Nanobody mutations at a helix and strand surface of Fluviicola ArsR

This site on the regulatory protein ArsR from Fluviicola mixes two kinds of chemistry. Leucines on a helix and aromatic rings on the neighbouring strands offer nonpolar surface, while hydroxyls, backbone groups and charges lie around them. A binder has to cover the nonpolar part closely without leaving the polar groups cut off from water and short of hydrogen-bond partners.

Target sequence: MRAIKPNNYTIEDFQVTIIGEAICHPARKRIVQLLKSNKNLTNTKLSKILNLSKPAITGHLLKLSEANIVDYKYTTHEFKIKLNTNGFNKMEQFIHEIKS

Starting nanobody (VHH) sequence: QVQLQESGGGLVQAGGSLRLSCAASGTISYIVIMGWYRQAPGKERELVAGISSNGRTKYADSVKSRFTISRDNAKNTVYLQMNSLKPEDTAVYYCAAILLEDDGGPYWGQGTQVTVSS

Computed backbone of the complex, before any changes:
């Protein structure tokens, strides 16, 4: 199998694959689902629900944030982990094109 | 344990510029947000600007286009470039850092005074 040349791929190719990499772990898939259904989840609550250490949850959240699937809402009185469903748009478009 | 050291405050005439710096030290793994808040006399502390670990920035409407937040990840330092300063910008400016493992409670610096004279 030949090595992949850097200039053979588009920006969209990388946008799709970074989303894929971000959810390429069962814990990260579950974190996305949990954040979709529960607005007030914290690192501590996710740690308990998934039976994973806080550092492990932090690492997963950072990977999701790199792909713009997770973001943070913060003010003087509030800090929340927020699901950014728009982070999936390029993957959704790709899947739609393939399935249609 | 995170410690935040602000610098760069002072007295400046309206229309002038200042650059604030904040260096983080201690147990600083997984700082996800660093930012600047300010508190004027008689007012509540308010967010001025924030920057996330992936580079996304956020600004209060009152400072957009005049202030720029940036970071040096190698030094764990955040900067606030304040241009076109107005007397209304007079406040104590606080650096803040947010770590995920502390469930989002910010660590605060001691504050640095910025005074803008007319």
């Amino acid at each position: 199998m030949r090595a992949i040349k850097p200039n053979n791929y588009t920006i969209e190719d990388f946008q799709v694959t970074i989303i894929g990499e971000a959810i390429c772990h069962p814990a990260r898939k579950r974190i996305v689902q949990l954040l979709k259904s529960n607005k007030n989840l914290t690192n501590t609550k996710l740690s308990k629900i998934l039976n994973l250490s806080k550092p492990a949850i932090t690492g997963h959240l950072l990977k999701l944030s790199e792909a713009n699937i997770v973001d943070y809402k913060y003010t003087t009185h509030e800090f929340k982990i927020k699901l950014n469903t728009n982070g999936f748009n390029k993957m959704e478009q790709f899947i739609h094109e393939i399935k249609s | 344990q995170v410690q935040l050291q602000e610098s760069g405050g002072g007295l400046v005439q309206a229309g002038g510029s200042l650059r604030l710096s904040c260096a983080a030290s201690g147990t600083i793994s997984y700082i996800v947000i660093m930012g600047w808040y300010r508190q004027a006399p008689g007012k509540e502390r308010e967010l001025v600007a924030g920057i996330s670990s992936n580079g996304r920035t956020k600004y209060a409407d009152s400072v957009k286009s005049r202030f720029t937040i940036s970071r040096d990840n190698a030094k764990n330092t955040v900067y606030l470039q304040m241009n076109s300063l107005k007397p209304e910008d007079t406040a104590v400016y606080y650096c803040a850092a947010i770590l995920l493992e502390d469930d989002g409670g910010p660590y605060w610096g001691q504050g640095t005074q910025v005074t803008v004279s007319s």

All structures and binding effects here come from a computer model and its rating of the interface, with nothing measured. Residues are numbered sequentially along each chain, not by an antibody scheme. Each step mutates the best design so far, called the incumbent, and is compared with it.

Step 1. Ser52Thr adds a methyl group to a CDR2 serine that has no steady contact with the target. Predicted affinity increases, and the variant becomes the incumbent. Thr52 just brushes target Tyr72. Elsewhere, binder Arg56 gains a hydrogen bond to the backbone of target Ser65, while binder Leu100 loses its packing against Tyr72. With so little direct contact, the branched side chain may help mainly by settling CDR2.

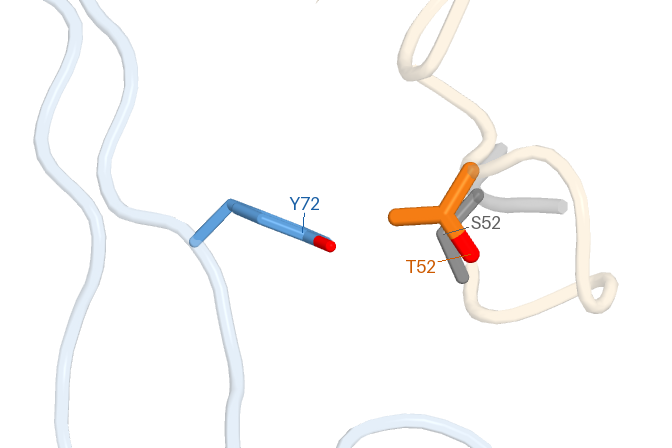
Ser52Thr beside target Tyr72, with the old side chain in gray, the new one in orange and the target residue in blue. Only one of the repeated predictions is pictured each time, with dashes for its possible hydrogen bonds; the text goes by what most predictions agree on, which may be fewer bonds.

Step 2. Tyr30Leu replaces a CDR1 ring that rests on Thr58 and Leu62 of the target helix. The variant is superior by the score and is carried forward. Leu30 keeps only the Leu62 contact, and binder Leu100 returns to target Tyr72. Binder Val32 leaves target Phe79, and hydrogen bonds are lost from binder Tyr37 to the target Thr75 backbone and from binder Glu101 to Thr58. A good fit between leucines is plausible, but the contacts do not clearly explain the gain.

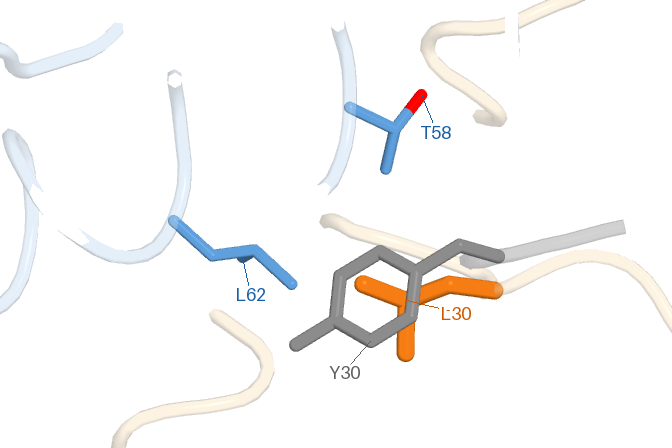
Tyr30Leu with target Thr58 and Leu62.

Step 3. Ile98Tyr puts an aromatic ring in CDR3, where isoleucine lies against target Tyr74 and Phe79. Predicted affinity is essentially unchanged, so the incumbent stays. Tyr98 keeps that packing and hydrogen-bonds to the target Thr75 backbone, as binder Tyr37 now does again. Binder Val32 and Arg56 gain packing on target Phe79 and Asn68 respectively, but binder Arg45 loses its backbone hydrogen bond to target Thr76. These changes may roughly cancel.

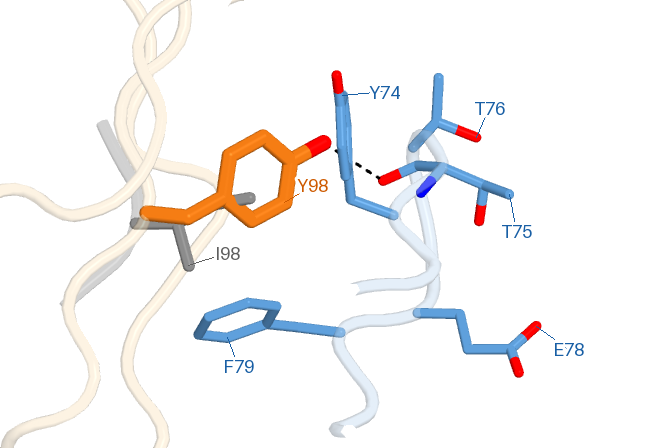
Ile98Tyr among target Tyr74, Thr75, Thr76, Glu78 and Phe79.

Step 4. Asp103Ser removes a CDR3 carboxylate. The aspartate sits against target Thr42 and hydrogen-bonds to the backbones of Asn43 and Thr44 and to the Thr44 side chain. The result is a large predicted loss, and the mutation is dropped. The model cannot place the variant reliably, so there are no new contacts to read. In this incumbent, a short neutral hydroxyl probably cannot replace the aspartate's network of bonds.

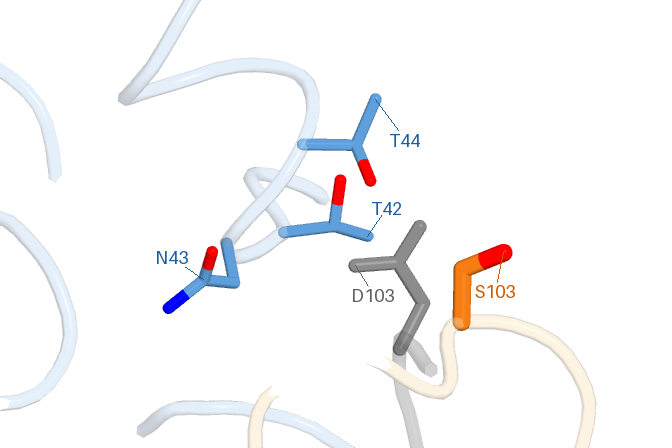
Asp103Ser laid onto the earlier design's pose, near target Thr42, Asn43 and Thr44.

Step 5. Leu30Ala trims the CDR1 side chain that touches target Leu62 down to a methyl. The modelled interaction gets much weaker, and Leu30 is retained. Ala30 only grazes target Thr58. Binder Asn54 loses its hydrogen bond to target Ser65 and binder Leu100 leaves target Tyr72, although binder Tyr37 regains its bond to the target Thr75 backbone. Alanine is apparently too short to cover Leu62, which both leucine and tyrosine reach.

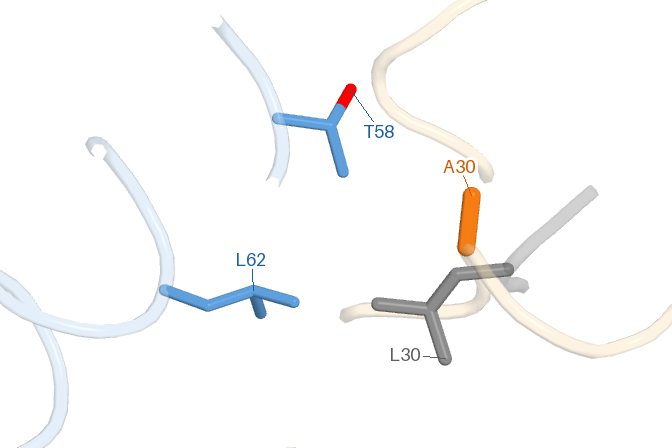
Leu30Ala with target Thr58 and Leu62.

Step 6. Leu30Trp/Gly50Pro/Ile51Gly enlarges the residue on target Leu62 and alters two CDR2 residues in marginal contact with target Tyr74. The combination is far inferior by the score and is set aside. No dependable bound arrangement emerges. Tryptophan could crowd the helix, or proline followed by glycine could distort the start of CDR2, but their effects cannot be separated.

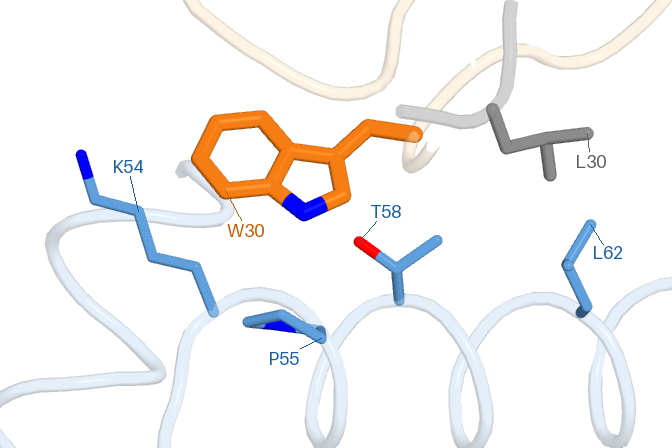
Leu30Trp with target Lys54, Pro55, Thr58 and Leu62.

Step 7. Ile33Ser places a small polar residue in CDR1, where isoleucine nestles among target Tyr72, Tyr74 and Phe79. Predicted affinity decreases sharply, leaving the incumbent in place. How the variant would sit on the target is uncertain. Serine probably leaves a gap among the rings and brings a hydroxyl that is costly to bury.

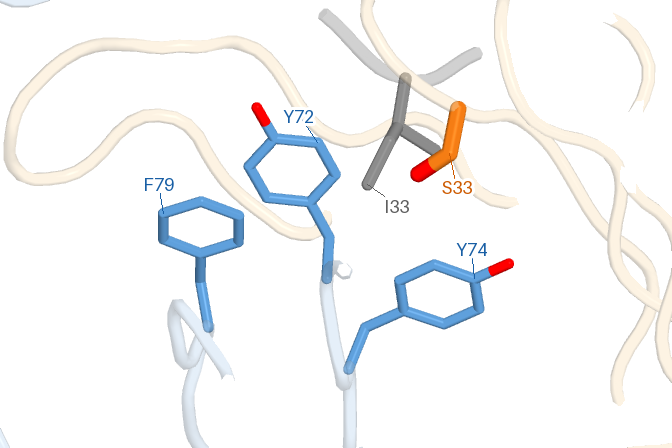
Ile33Ser with target Tyr72, Tyr74 and Phe79.

Step 8. Glu101Asp keeps the charge but shortens a CDR3 residue that lies along target Lys54 and Pro55 and makes a backbone hydrogen bond to Lys54. The mutation is predicted to be severely damaging and is not kept. The model offers no trustworthy complex. Negative charge alone seems insufficient, and glutamate's extra methylene may supply the reach and packing surface needed at the helix.

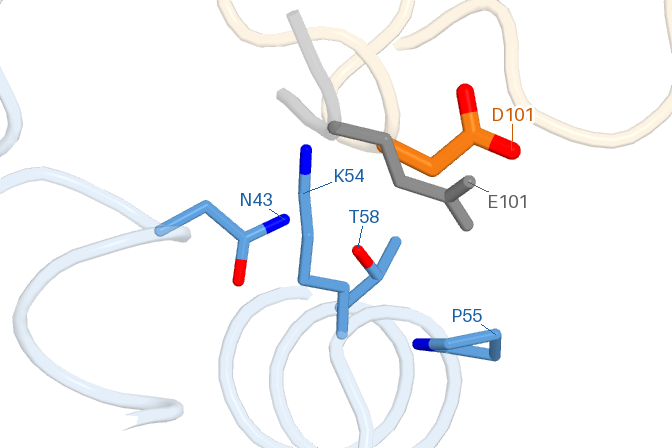
Glu101Asp near target Asn43, Lys54, Pro55 and Thr58.

Step 9. Ile33Ala shrinks the side chain that meets target Tyr72, Tyr74 and Phe79 while keeping it nonpolar. A large predicted loss follows, and Ile33 stays. This variant also lacks a reliable placement. Since alanine and serine both fare badly, missing hydrophobic bulk is a likelier common cause than serine's polarity.

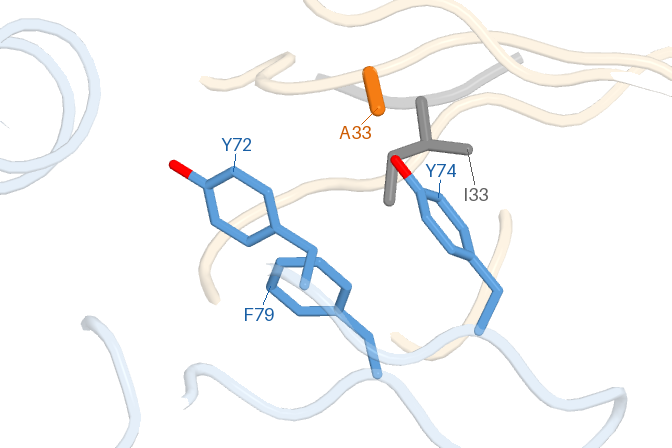
Ile33Ala with target Tyr72, Tyr74 and Phe79.

Step 10. Val32Ala removes the branches of a CDR1 residue resting on target Tyr72. The modelled interaction becomes far weaker, so valine is kept. Ala32 has no lasting target contact. Binder Thr52 now packs against Tyr72, but binder Asn54 loses its hydrogen bond to target Ser65, and binder Leu100 its contact with target Asn43. Valine probably both covers the ring and helps seat the neighbouring loops.

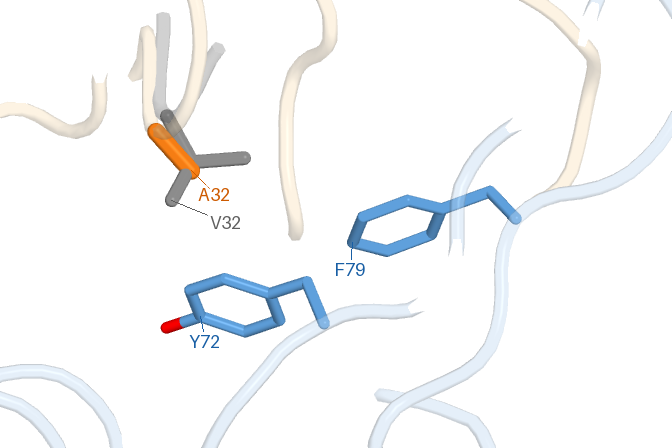
Val32Ala beside target Tyr72 and Phe79.

Step 11. Ser29Phe/Asn54Tyr/Lys58Asn spans CDR1 and CDR2. Binder Ser29 has no steady partner, Asn54 hydrogen-bonds to target Ser65, and Lys58 lies against target Tyr74. By the score the variant is greatly inferior, and none of its mutations is adopted. Its binding geometry is unresolved. A bulky ring at a small polar contact, or the loss of lysine's long chain over Tyr74, could contribute, though no single mutation can be blamed.

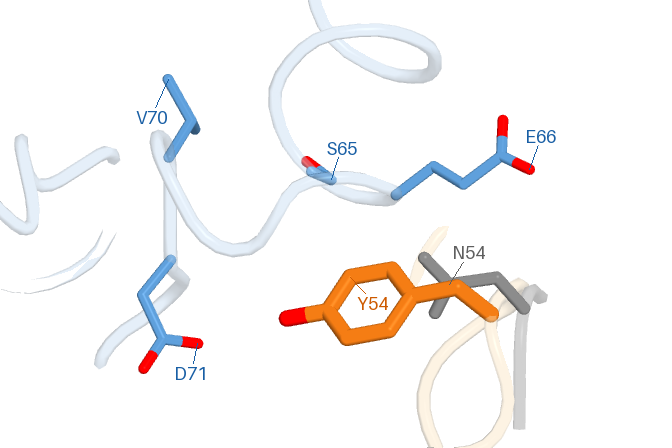
Asn54Tyr near target Ser65, Glu66, Val70 and Asp71.

Step 12. Asp103Ala removes all side-chain hydrogen bonding from the CDR3 residue that engages target Thr42, Asn43 and Thr44. Predicted affinity decreases steeply, and the incumbent stands. The model again finds no convincing way to seat the binder. Together with the serine result, this suggests that the present incumbent depends on the carboxylate to hold this part of CDR3 against the target.

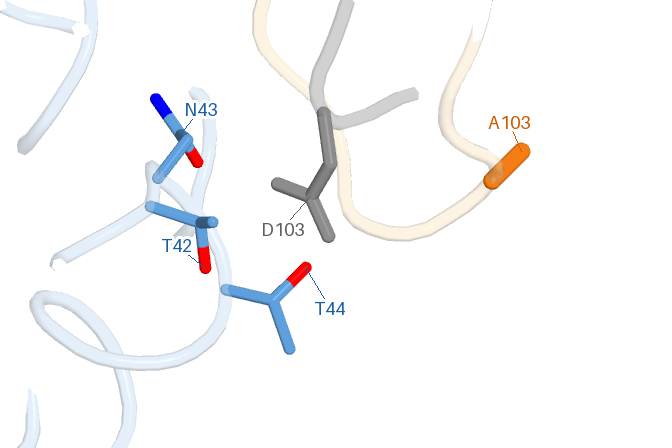
Asp103Ala laid onto the earlier design's pose, with target Thr42, Asn43 and Thr44.

Step 13. Gly104Trp introduces a large ring system at a CDR3 glycine that only skims target Phe79. It is predicted to be highly damaging and is discarded. The modelled complex is too uncertain to interpret. There may be no room for an indole here, or its bulk may force the loop into another shape.

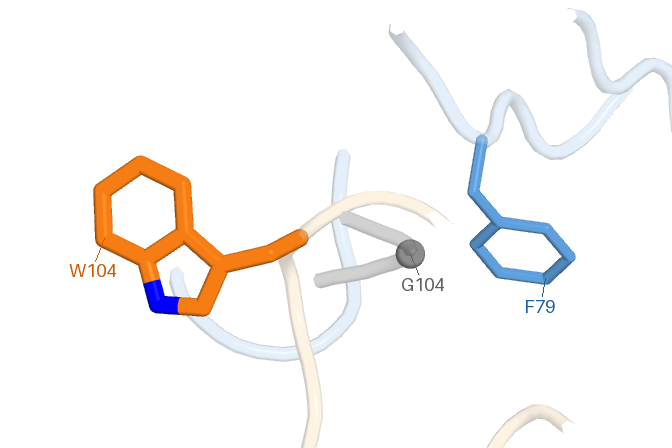
Gly104Trp beside target Phe79.

Step 14. Leu30Tyr/Ile98Tyr/Leu99Asp restores the original CDR1 tyrosine and changes two CDR3 residues. Beforehand, Leu30 touches target Leu62, Ile98 touches target Tyr74 and Phe79, and Leu99 has no steady contact. The set brings a predicted gain and becomes the incumbent, with Thr52 retained. Tyr30 covers target Thr58 and Leu62, Tyr98 adds a hydrogen bond to the target Thr75 backbone to the existing packing, and Asp99 lightly touches Phe79. Binder Val32 regains Phe79, and binder Glu101 both packs on and hydrogen-bonds to Thr58. Against this, binder Arg45 loses its backbone bond to target Thr76, and binder Leu100 leaves target Asn43 and Tyr72. Tyr30 was inferior to leucine earlier and Tyr98 alone was neutral, so Asp99 or cooperation among the mutations may be responsible. No variant tests Asp99 alone.

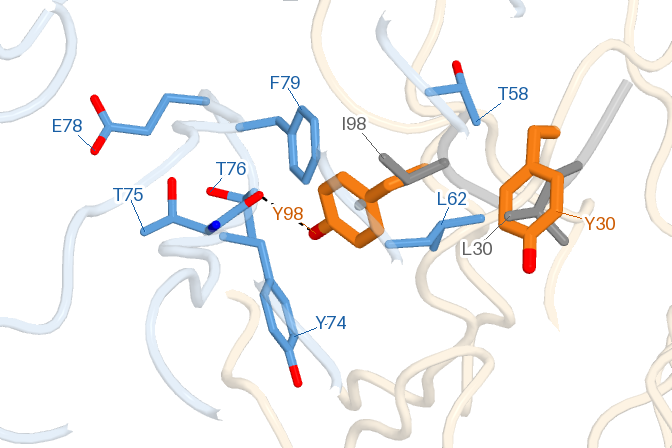
Ile98Tyr and Leu30Tyr with target residues including Thr58, Leu62, Tyr74, Thr75 and Phe79.

Step 15. Gly104Ser adds a small polar side chain at the glycine in faint contact with target Phe79. It is predicted to be tolerated, without a clear advantage, so the incumbent keeps glycine. Ser104 makes no steady target contact, while binder Asn54 gains a hydrogen bond to the target Ser65 backbone. Glycine thus seems dispensable here. Size may explain the contrast with tryptophan, although that mutation was made in a different incumbent.

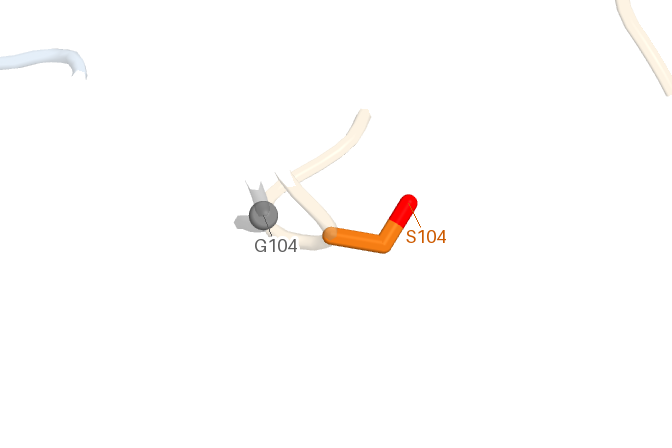
Gly104Ser, with no target residue close enough to be drawn.

Step 16. Asp103Ser is made in the new incumbent, where the aspartate's contact is limited to hydrogen bonding with target Thr44. The modelled interaction is about as strong as before, and the incumbent is unchanged. Ser103 has no persistent partner on the target. The same mutation caused a large predicted loss in step 4, when the aspartate was more extensively engaged. The mutations of step 14 appear to have shifted the burden to other parts of the interface.

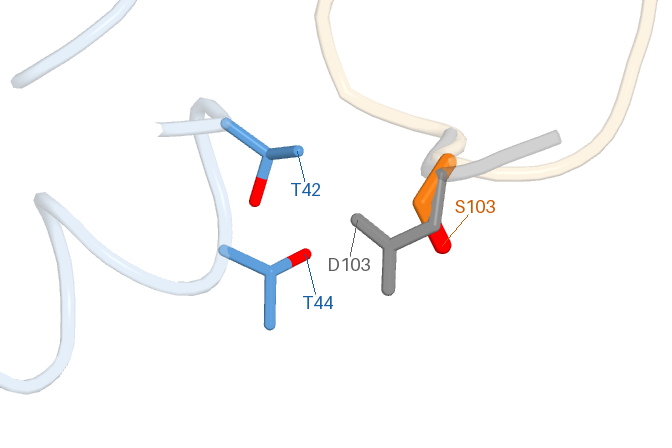
Asp103Ser near target Thr42 and Thr44.

The best design overall is that of step 14, which differs from the start by Ser52Thr/Ile98Tyr/Leu99Asp, position 30 having returned to tyrosine. It is far superior to the starting nanobody by the score, and its interface is predicted with confidence.

Final sequence: QVQLQESGGGLVQAGGSLRLSCAASGTISYIVIMGWYRQAPGKERELVAGITSNGRTKYADSVKSRFTISRDNAKNTVYLQMNSLKPEDTAVYYCAAYDLEDDGGPYWGQGTQVTVSS

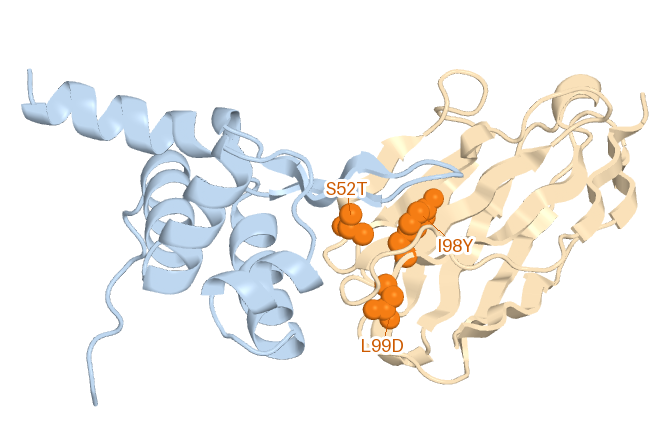
The whole final complex, with the target in pale blue, the binder in pale orange and the side chains that differ from the start as orange spheres.

The predictions favor a binder that covers the target's Tyr72, Tyr74 and Phe79 with substantial hydrophobic side chains: valine at 32, isoleucine at 33, and isoleucine or tyrosine at 98. Along the target helix, they favor leucine or tyrosine at binder position 30 to reach Leu62, and the full length of glutamate at 101 beside Lys54, Pro55 and Thr58. Binder Leu100 bridges helix and strand, touching target Thr58, Leu61, Phe79 and Ile81, though no mutation tests it.

Around this core, threonine is preferred to serine at binder position 52. The best model also has binder Asn54 and Arg56 bonded to target Ser65, a salt bridge from Arg56 to target Asp71, binder Lys58 on target Tyr74, and framework residues against target Thr76, all of untested individual value. Asp99 is supported only in company with Tyr30 and Tyr98. Aspartate is the safer choice at 103, since serine is tolerated only in the final background. The predictions argue against small residues at 30, 32 and 33, a shortened acid at 101, and tryptophan at 104.